Nanobody edits against a bacterial coiled coil domain-containing protein

The target is a coiled coil domain-containing protein from bacteria, possibly one domain of a longer chain: MSKKDELVHEIKAQIDEWSAEIEILEKQIEKAKPDIKVKQEEQLSLLRNKYYEAKQKLLDVQSSSEEAWDDIKEGIEDSWKSIQSAFSKALLRFK
The starting nanobody, numbered sequentially from its first residue: QVQLQESGGGLVQAGDSLRLSCAASGRTDSTKAMGWFRQAPGKEREFVAGITWRNGITHYADFVKGRFTISRDNVKNTVYLQMNSLKPEDTAVYYCAAGKSLLAAITADYVDYWGQGTQVTVSS

The predicted pose of the binder on its target:
């Protein structure tokens, strides 16, 4: 597998796992008391935003040519690491 | 179904180290993360540490303060809890947990599978 293909695989796997996290939280919020629900919906919105950013990053990687990949890969990898860090931080605040 | 077998508990003195193991077996393909919880007598079960199988993302309870380290071996389907600088307040039954996601391995209400637990006793 090329380094580009490895990153596509990684992002797809992470998106799938994050989808499972979001589903769990959606069910928790559905059962939450009204005074808690508003705060939890705000926290879930942050997670959904990062999930959407990950899906867009996947498209960016998939649309790049093999010739351009060496020029942009470090920037894409750094952006991906930032998205992962932000999601993990937001997830752990949900508790 | 998934079976979790803890081992490595025992009686140690304050300041000692101990390493717990949890072997996972059965239909583990839907289990994406593992965790350790503990329960002292008369207290609720509390989160200690969690880790994802695929990329090793970890999370620790605040009380750990760098004293414990969770790790995994994907070949053996085993997770470990290295416990250093043990204190008497670490005395508890330690439970392995498995979940379909990191959140489902670090939040007791969402855990999919529990081990039977292993006793850790830290004397002063």
């Amino acid at each position: 597998m090329s380094k580009k293909d490895e990153l596509v695989h990684e992002i797809k796997a992470q998106i799938d796992e994050w989808s499972a996290e979001i589903e769990i939280l959606e069910k928790q919020i559905e059962k939450a008391k009204p005074d808690i629900k508003v705060k939890q919906e705000e926290q879930l919105s942050l997670l959904r935003n990062k999930y959407y950013e990950a899906k867009q990053k996947l498209l960016d990687v998939q649309s790049s040519s093999e010739e351009a990949w060496d020029d942009i890969k470090e920037g894409i990898e750094d952006s991906w690491k930032s998205i992962q860090s932000a999601f993990s931080k937001a997830l752990l605040r949900f508790k | 179904q998934v079976q979790l077998q803890e081992s490595g508990g025992g009686l140690v003195q304050a300041g000692d180290s101990l390493r717990l193991s949890c072997a996972a077996s059965g239909r583990t393909d839907s289990t994406k993360a593992m965790g350790w919880f503990r329960q002292a007598p008369g207290k609720e079960r509390e989160f200690v540490a969690g880790i994802t199988w695929r990329n090793g993302i970890t999370h620790y309870a605040d009380f750990v303060k760098g004293r414990f380290t969770i790790s995994r071996d994907n070949v053996k389907n085993t997770v470990y809890l290295q416990m250093n600088s043990l204190k008497p307040e670490d005395t508890a039954v330690y439970y392995c947990a498995a979940g379909k996601s990191l959140l489902a391995a670090i939040t007791a209400d969402y855990v999919d599978y529990w081990g039977q637990g292993t006793q850790v006793t830290v004397s002063s």
Every structure and every outcome described here comes from a structure prediction model, not from a laboratory measurement.

1. The parent sequence is the starting nanobody, and the first candidate makes two edits together, H59F in CDR2 and L102N in CDR3. In the parent model, H59 packs against the target's L92, while the backbone of L102 hydrogen-bonds to the target's E21. The pair is predicted to be strongly damaging, and the parent stays as it is. The model gives no reliable placement for this candidate, so there are no new contacts to read. One edit swaps a polar ring for a greasy one and the other a greasy chain for a polar one, and nothing here separates their effects.

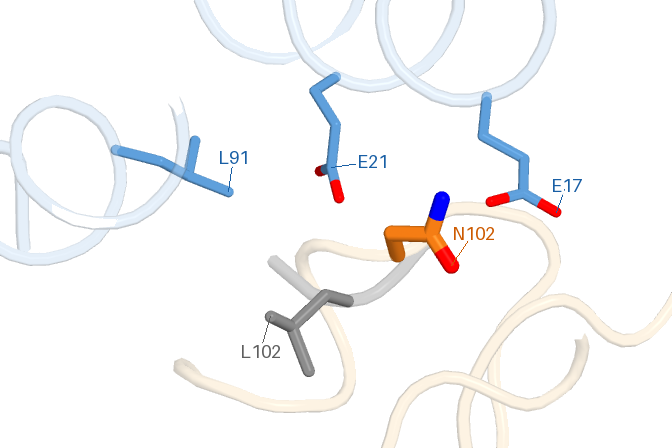
L102N, laid onto the earlier design's pose, with the old side chain gray, the new one orange and target residues E17, E21 and L91 blue. Throughout, dashed lines are the polar contacts of just the one model drawn; the text follows the consensus of the predictions, so the two can differ.

2. The next candidate is Y110R, in CDR3. Y110 packs on the target's I24 and Q28. The edit is predicted to be tolerated, with no clear change in rank, and it is not carried forward. R110 gives up the packing and hydrogen-bonds to Q28 instead, while the binder's framework residue F47 now packs on the target's K95. Exchanging an aromatic contact for a polar one appears roughly neutral here, perhaps because Q28 is itself polar and can pair with a polar side chain.

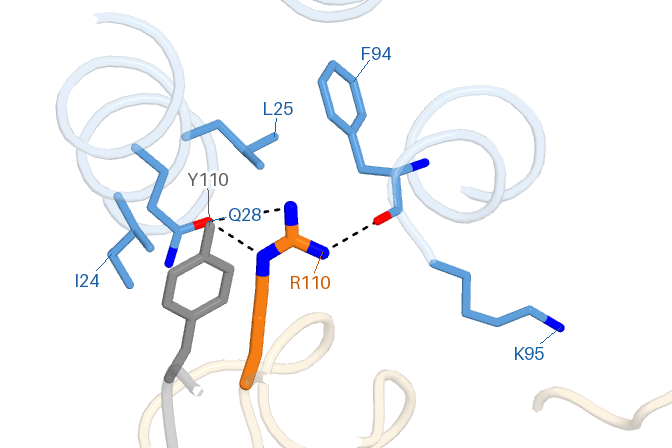
Y110R beside target residues I24, L25, Q28, F94 and K95.

3. R54F changes a CDR2 residue with several modelled contacts. R54 forms salt bridges with the target's E10 and E17, packs on A13 and E17, and hydrogen-bonds to Q14. The candidate ranks far worse, and R54 stays. No dependable pose comes back for F54. A likely reason is charge: phenylalanine is neutral and cannot form a salt bridge with either glutamate.

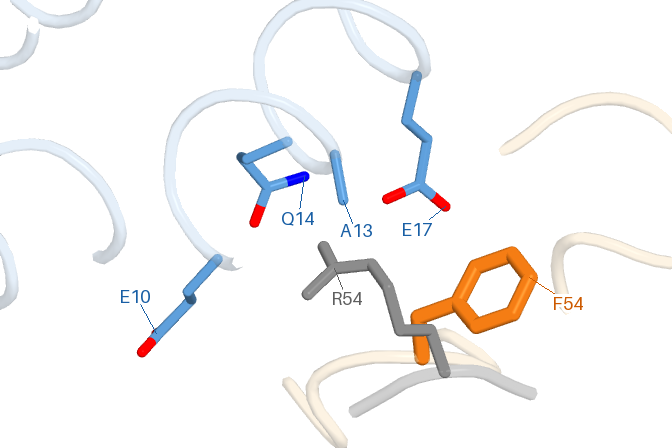
R54F beside target residues E10, A13, Q14 and E17.

4. L103I is a subtle edit in CDR3, exchanging one greasy side chain for another of the same size. L103 packs on the target's I24, L25 and L91, and its backbone hydrogen-bonds to E21. The edit is predicted to be advantageous, and the parent sequence now carries I103. The backbone bond remains, as does the packing on L25 and L91, but the contact with I24 goes. Elsewhere in the binder, F47 gains packing on L92, H59 on S88, and N55 a hydrogen bond to E10, while R54 loses its bond to Q14 and S101 its contacts with E21. Since the two side chains match in size and greasiness, the branched shape of isoleucine may be what suits this spot.

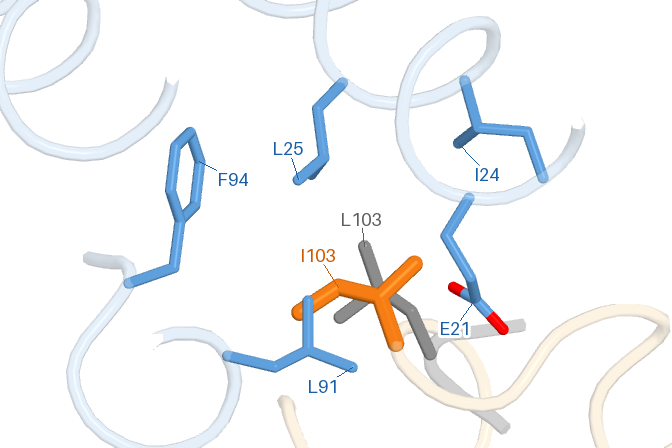
L103I beside target residues E21, I24, L25, L91 and F94.

5. Two edits arrive together: I57Q in CDR2 and Y110S in CDR3. I57 sits only loosely against the target's Q14, Q84 and S88, while Y110 packs on L25 and Q28. The candidate ranks better, and both edits join the parent sequence. The side chain of Q57 hydrogen-bonds to the backbone of the target's Q84, and S110 hydrogen-bonds to Q28. F47 also packs on K95, and H59 hydrogen-bonds to S88. Polar side chains plausibly suit these polar neighbors better, but the model does not show how much each edit contributes.

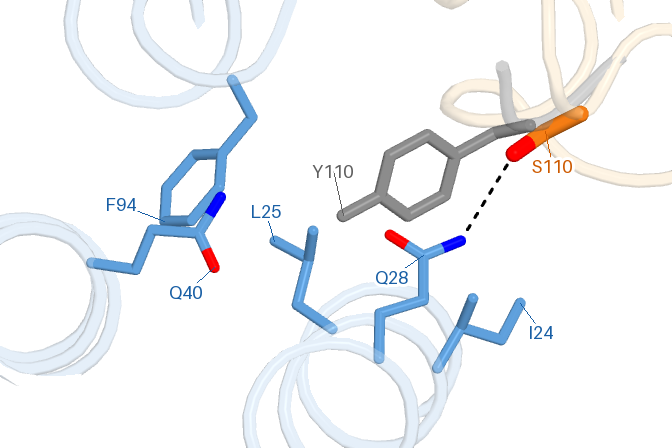
Y110S beside target residues I24, L25, Q28, Q40 and F94.

6. This candidate pairs R54G with Q57T, both in CDR2. R54 holds its salt bridges to the target's E10 and E17 and packs on A13 and E17; Q57 bonds to the backbone of Q84. Together the edits are predicted to be severely damaging, and neither is kept. The model settles on no trustworthy pose. Glycine has no side chain to offer the two glutamates, which is a probable part of the problem, though the effect of Q57T cannot be separated from it.

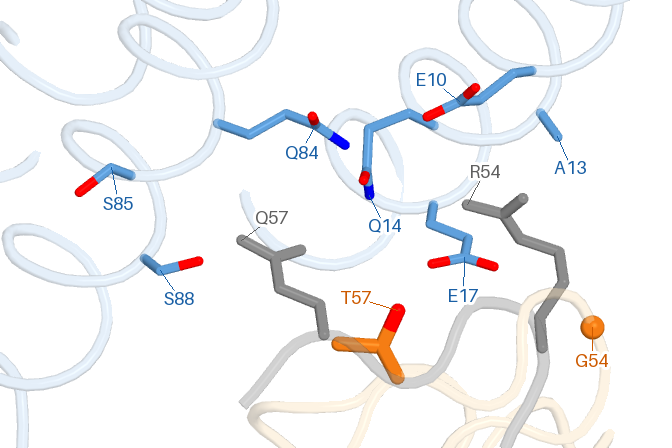
R54G and Q57T beside target residues E10, A13, Q14, E17, Q84, S85 and S88.

7. I103L returns position 103 to its starting residue, now in a parent that also carries Q57 and S110. I103 packs on the target's L25 and L91, with its backbone bonded to E21. The candidate ranks far worse, so I103 stays. The model offers no confident placement, leaving the size of the drop unexplained by contacts. As in candidate 4, shape is the most plausible difference between two equally greasy side chains.

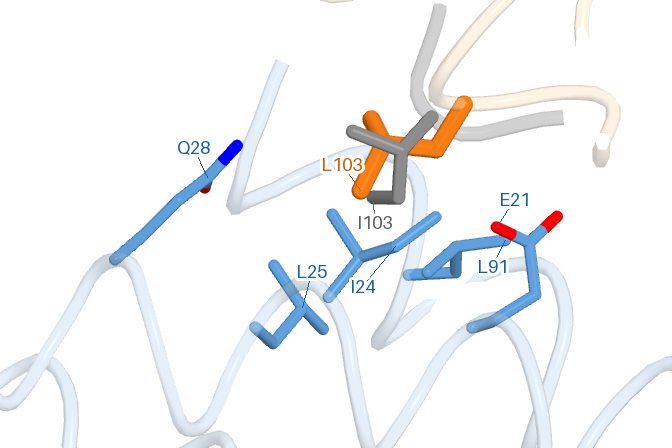
I103L beside target residues E21, I24, L25, Q28 and L91.

8. N55Y puts a large aromatic ring in CDR2. N55 hydrogen-bonds to the target's E10 and Q14. The modelled interaction becomes far weaker, and the edit is dropped. There is no reliable pose to show where Y55 would go. Tyrosine can also form hydrogen bonds, so its extra bulk is the likelier difficulty.

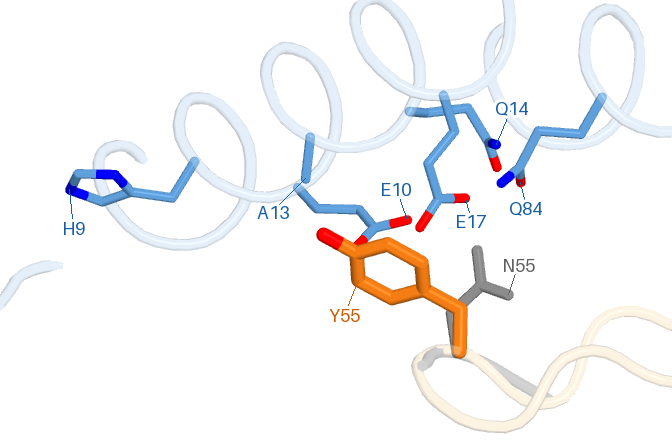
N55Y, laid onto the earlier design's pose, beside target residues H9, E10, A13, Q14, E17 and Q84.

9. N55R tests the same CDR2 position with a long, positively charged side chain. The parent is unchanged, so N55 still bonds to the target's E10 and Q14. This candidate, too, is predicted to be heavily damaging, and N55 remains. Again the model cannot place the variant with confidence. A positive charge near E10 might look attractive on paper, yet it brings no predicted benefit; size is a reason that would fit both this edit and N55Y.

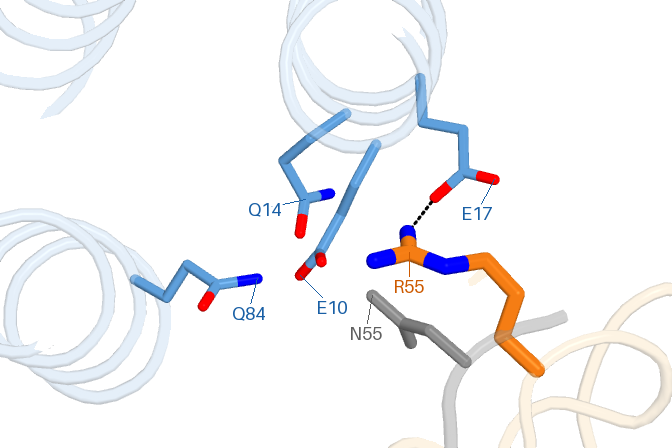
N55R beside target residues E10, Q14, E17 and Q84.

10. I106F moves to CDR3, where I106 packs on the target's L91 and L92. The edit ranks far worse and is not carried forward. Surprisingly, F106 keeps packing on both leucines, and Q57 even gains a hydrogen bond to S88. The one listed loss is F47's packing on K95. That seems small beside so large a drop, so the contacts explain it only in part; the bulkier aromatic ring may simply fit less well.

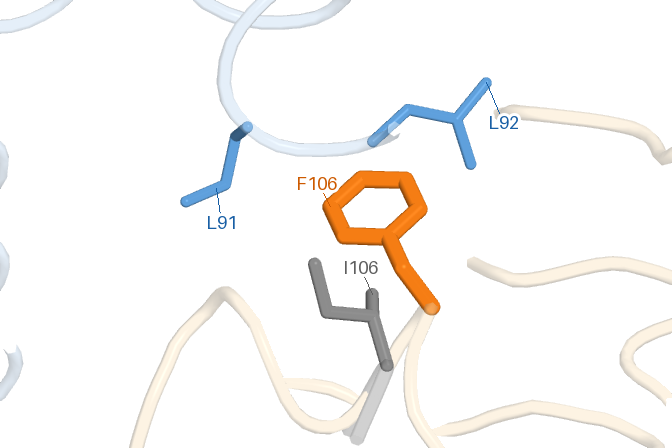
I106F beside target residues L91 and L92.

11. T107S trims a CDR3 side chain by one methyl group. T107 makes only slight contact with the target's F94 and K95. The edit is predicted to be advantageous, and S107 joins I103, Q57 and S110 in the parent sequence. S107 now packs on K95, as does I106, while I103 trades its packing on L91 for packing on F94. The smaller side chain may let this part of the loop sit more comfortably against the target.

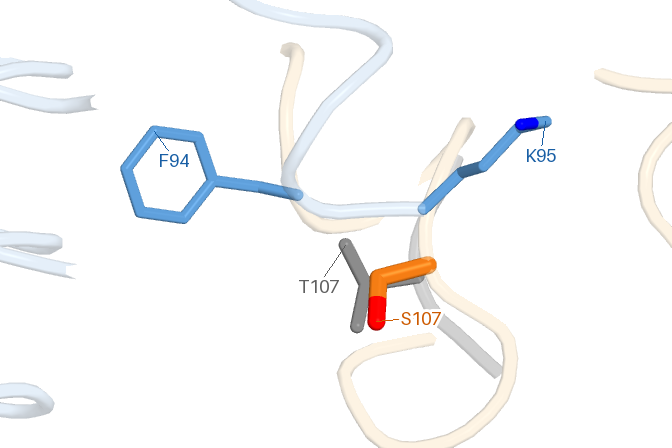
T107S beside target residues F94 and K95.

12. I103L and S110Y come as a pair, restoring the starting residues at two CDR3 positions. I103 packs on the target's L25 and F94 with its backbone bonded to E21, and S110 hydrogen-bonds to Q28. The candidate ranks worse, and the parent stands. Y110 packs on L25, Q28 and F94, and its side chain bonds to the backbone of F94. L103, however, loses the backbone bond to E21, F47 loses L92 and K95, and N55 loses E10. The new tyrosine contacts evidently do not make up for the whole change, but the pair leaves each edit's share open.

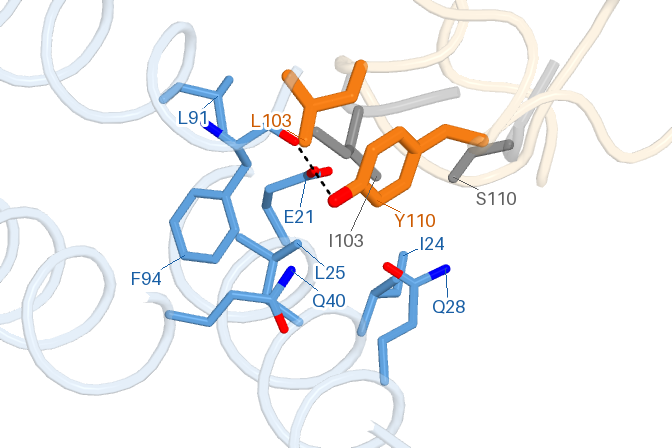
I103L and S110Y beside target residues E21, I24, L25, Q28, Q40, L91 and F94.

13. I106Y offers position 106 an aromatic ring with a hydroxyl. I106 now packs on the target's L91, L92 and K95. The modelled interaction gets much weaker, and I106 stays. Y106 holds on to both leucines but loses K95; F47 and S107 also lose their packing there, and H59 loses its bond to S88. New contacts from R54, Q57 and L102 do not compensate. As with I106F, a bulky ring appears to fit poorly where a compact greasy chain sits well.

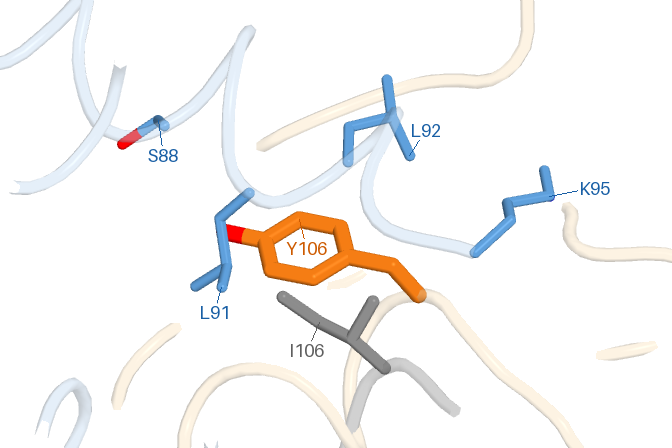
I106Y beside target residues S88, L91, L92 and K95.

14. S101R places a long positive side chain in CDR3. S101 lies close to the target's E21 and I24 but makes little of either. The edit is predicted to be strongly damaging and is left out. On its own, R101 looks productive: it forms a salt bridge with E21 and packs on I24. Meanwhile R54 loses its salt bridge with E10, and F47 loses L92 and K95. The larger side chain probably gains its contact at the expense of others.

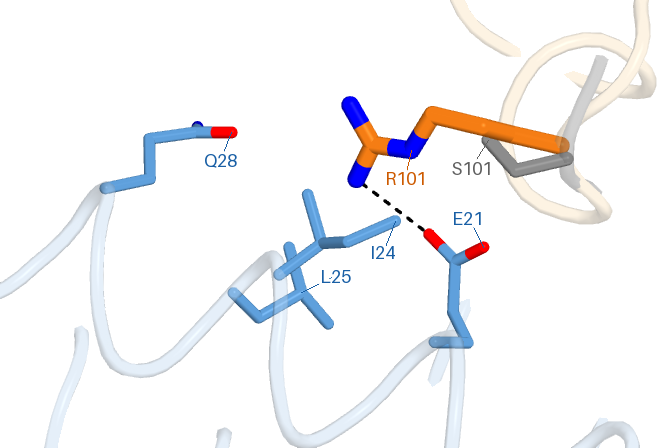
S101R beside target residues E21, I24, L25 and Q28.

15. I103L and I106Y are combined in CDR3. I103 packs on the target's L25 and F94 with its backbone bonded to E21, while I106 packs on L91, L92 and K95. The candidate ranks far worse, with neither edit kept. L103 packs on L25 and L91 without the backbone bond, and Y106 retains only the two leucines. F47 loses both its contacts and N55 its bond to E10, though R54 regains Q14. Since I106Y alone is heavily damaging in this same parent, it likely accounts for much of the result.

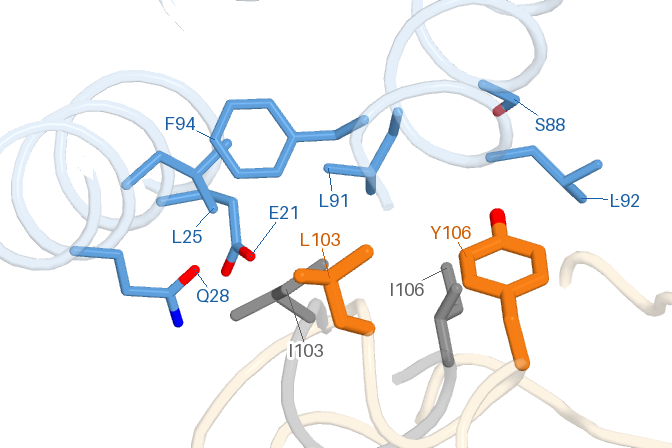
I103L and I106Y beside target residues E21, L25, Q28, S88, L91, L92 and F94.

16. I103L is now tried alone in the parent that carries S107. I103 contacts the target's L25 and F94, and its backbone bonds to E21. The edit ranks worse, a plain drop, and I103 is retained. L103 shows the very same listed contacts, so they do not explain the result. A subtle difference in shape remains possible.

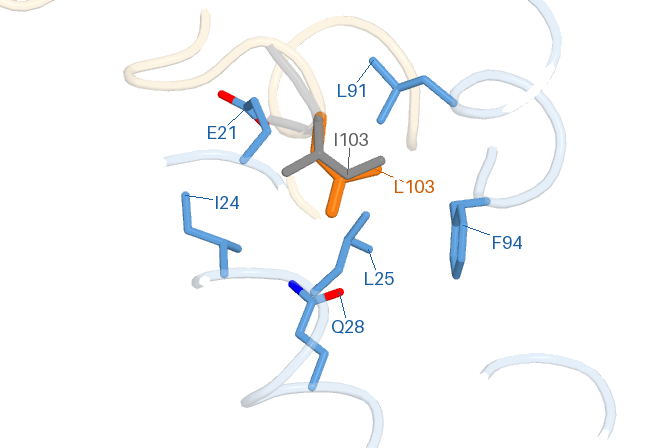
I103L beside target residues E21, I24, L25, Q28, L91 and F94.

17. S101R and I103L are joined in one candidate. In the parent, S101 only grazes the target's E21 and I24, and I103 packs on L25 and F94 with a backbone bond to E21. The pair is predicted to be severely damaging, and the parent is unchanged. R101 again forms its salt bridge with E21, but L103 loses the backbone bond to that residue, F47 loses L92 and K95, and N55 loses E10. S101R alone is just as poorly ranked in broad terms, so one salt bridge seems a weak trade for the surrounding contacts.

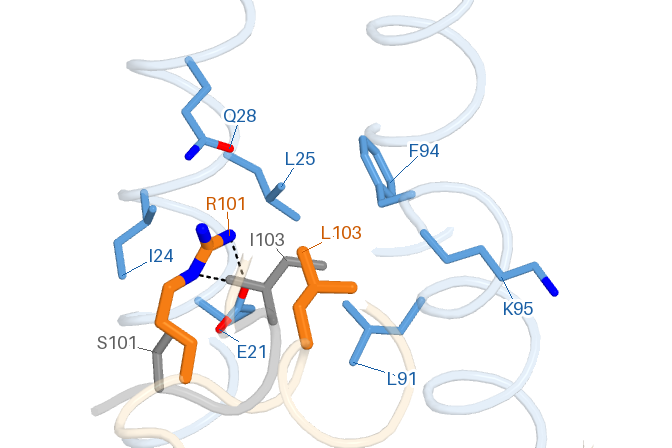
I103L and S101R beside target residues E21, I24, L25, Q28, L91, F94 and K95.

18. S101R is paired with S110Y, both in CDR3. S101 sits lightly near the target's E21 and I24, and S110 hydrogen-bonds to Q28. The candidate ranks far worse, and both serines stay. No confident pose emerges, so the contacts offer no explanation. S101R alone is already strongly damaging here; what S110Y adds is unclear.

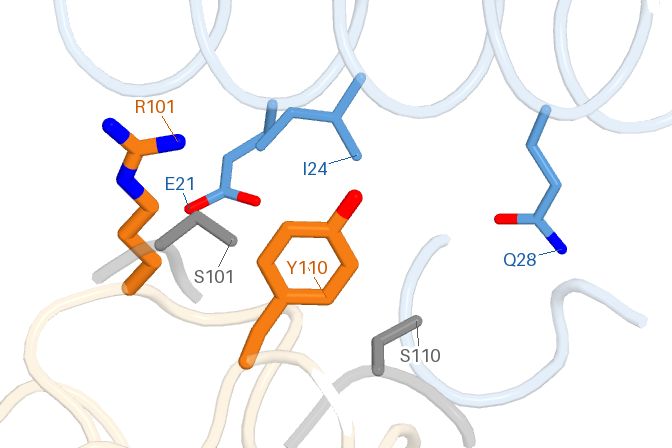
S101R and S110Y beside target residues E21, I24 and Q28.

The best-ranked sequence is candidate 11, which carries I57Q, L103I, T107S and Y110S and is predicted to bind far better than the starting nanobody: QVQLQESGGGLVQAGDSLRLSCAASGRTDSTKAMGWFRQAPGKEREFVAGITWRNGQTHYADFVKGRFTISRDNVKNTVYLQMNSLKPEDTAVYYCAAGKSLIAAISADSVDYWGQGTQVTVSS

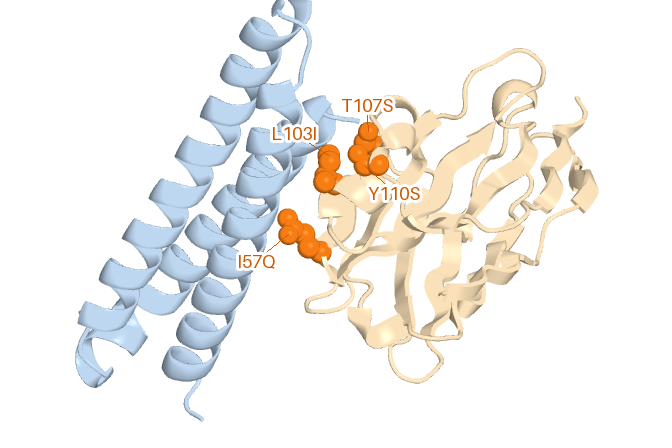
The whole final complex, with the target pale blue, the binder pale orange and the side chains that differ from the start shown as orange spheres.

What this target wants from a binder, as far as the predictions go, is a positive charge at one end of the site and compact, greasy side chains at the other. In CDR2, they favor arginine at 54, facing the target's E10 and E17, and a small polar asparagine at 55, where both larger replacements rank far worse. Glutamine at 57 reaches the backbone of Q84, but it was only ever tested alongside other edits. H59 contacts S88 and L92, and its importance is likewise unproven.

In CDR3, the predictions favor isoleucine at 103, against L25 and F94, and at 106, against L91, L92 and K95. Leucine at 103 ranks lower each time it is tried alone against isoleucine, and aromatic rings at 106 are best avoided. The backbone of 102 and 103 meets E21, while the side chain at 102 was changed only in a pair. Serine suits 107, beside K95. At 110, a polar residue that can bond to Q28 looks acceptable, though the case for serine over tyrosine rests on paired edits. Position 101 is best kept small: arginine ranks far worse there even when it forms a salt bridge with E21. F47, from the framework, packs on L92 and K95 in the final model but was never edited.

The broader lesson is that a new contact is worth only what it leaves intact around it.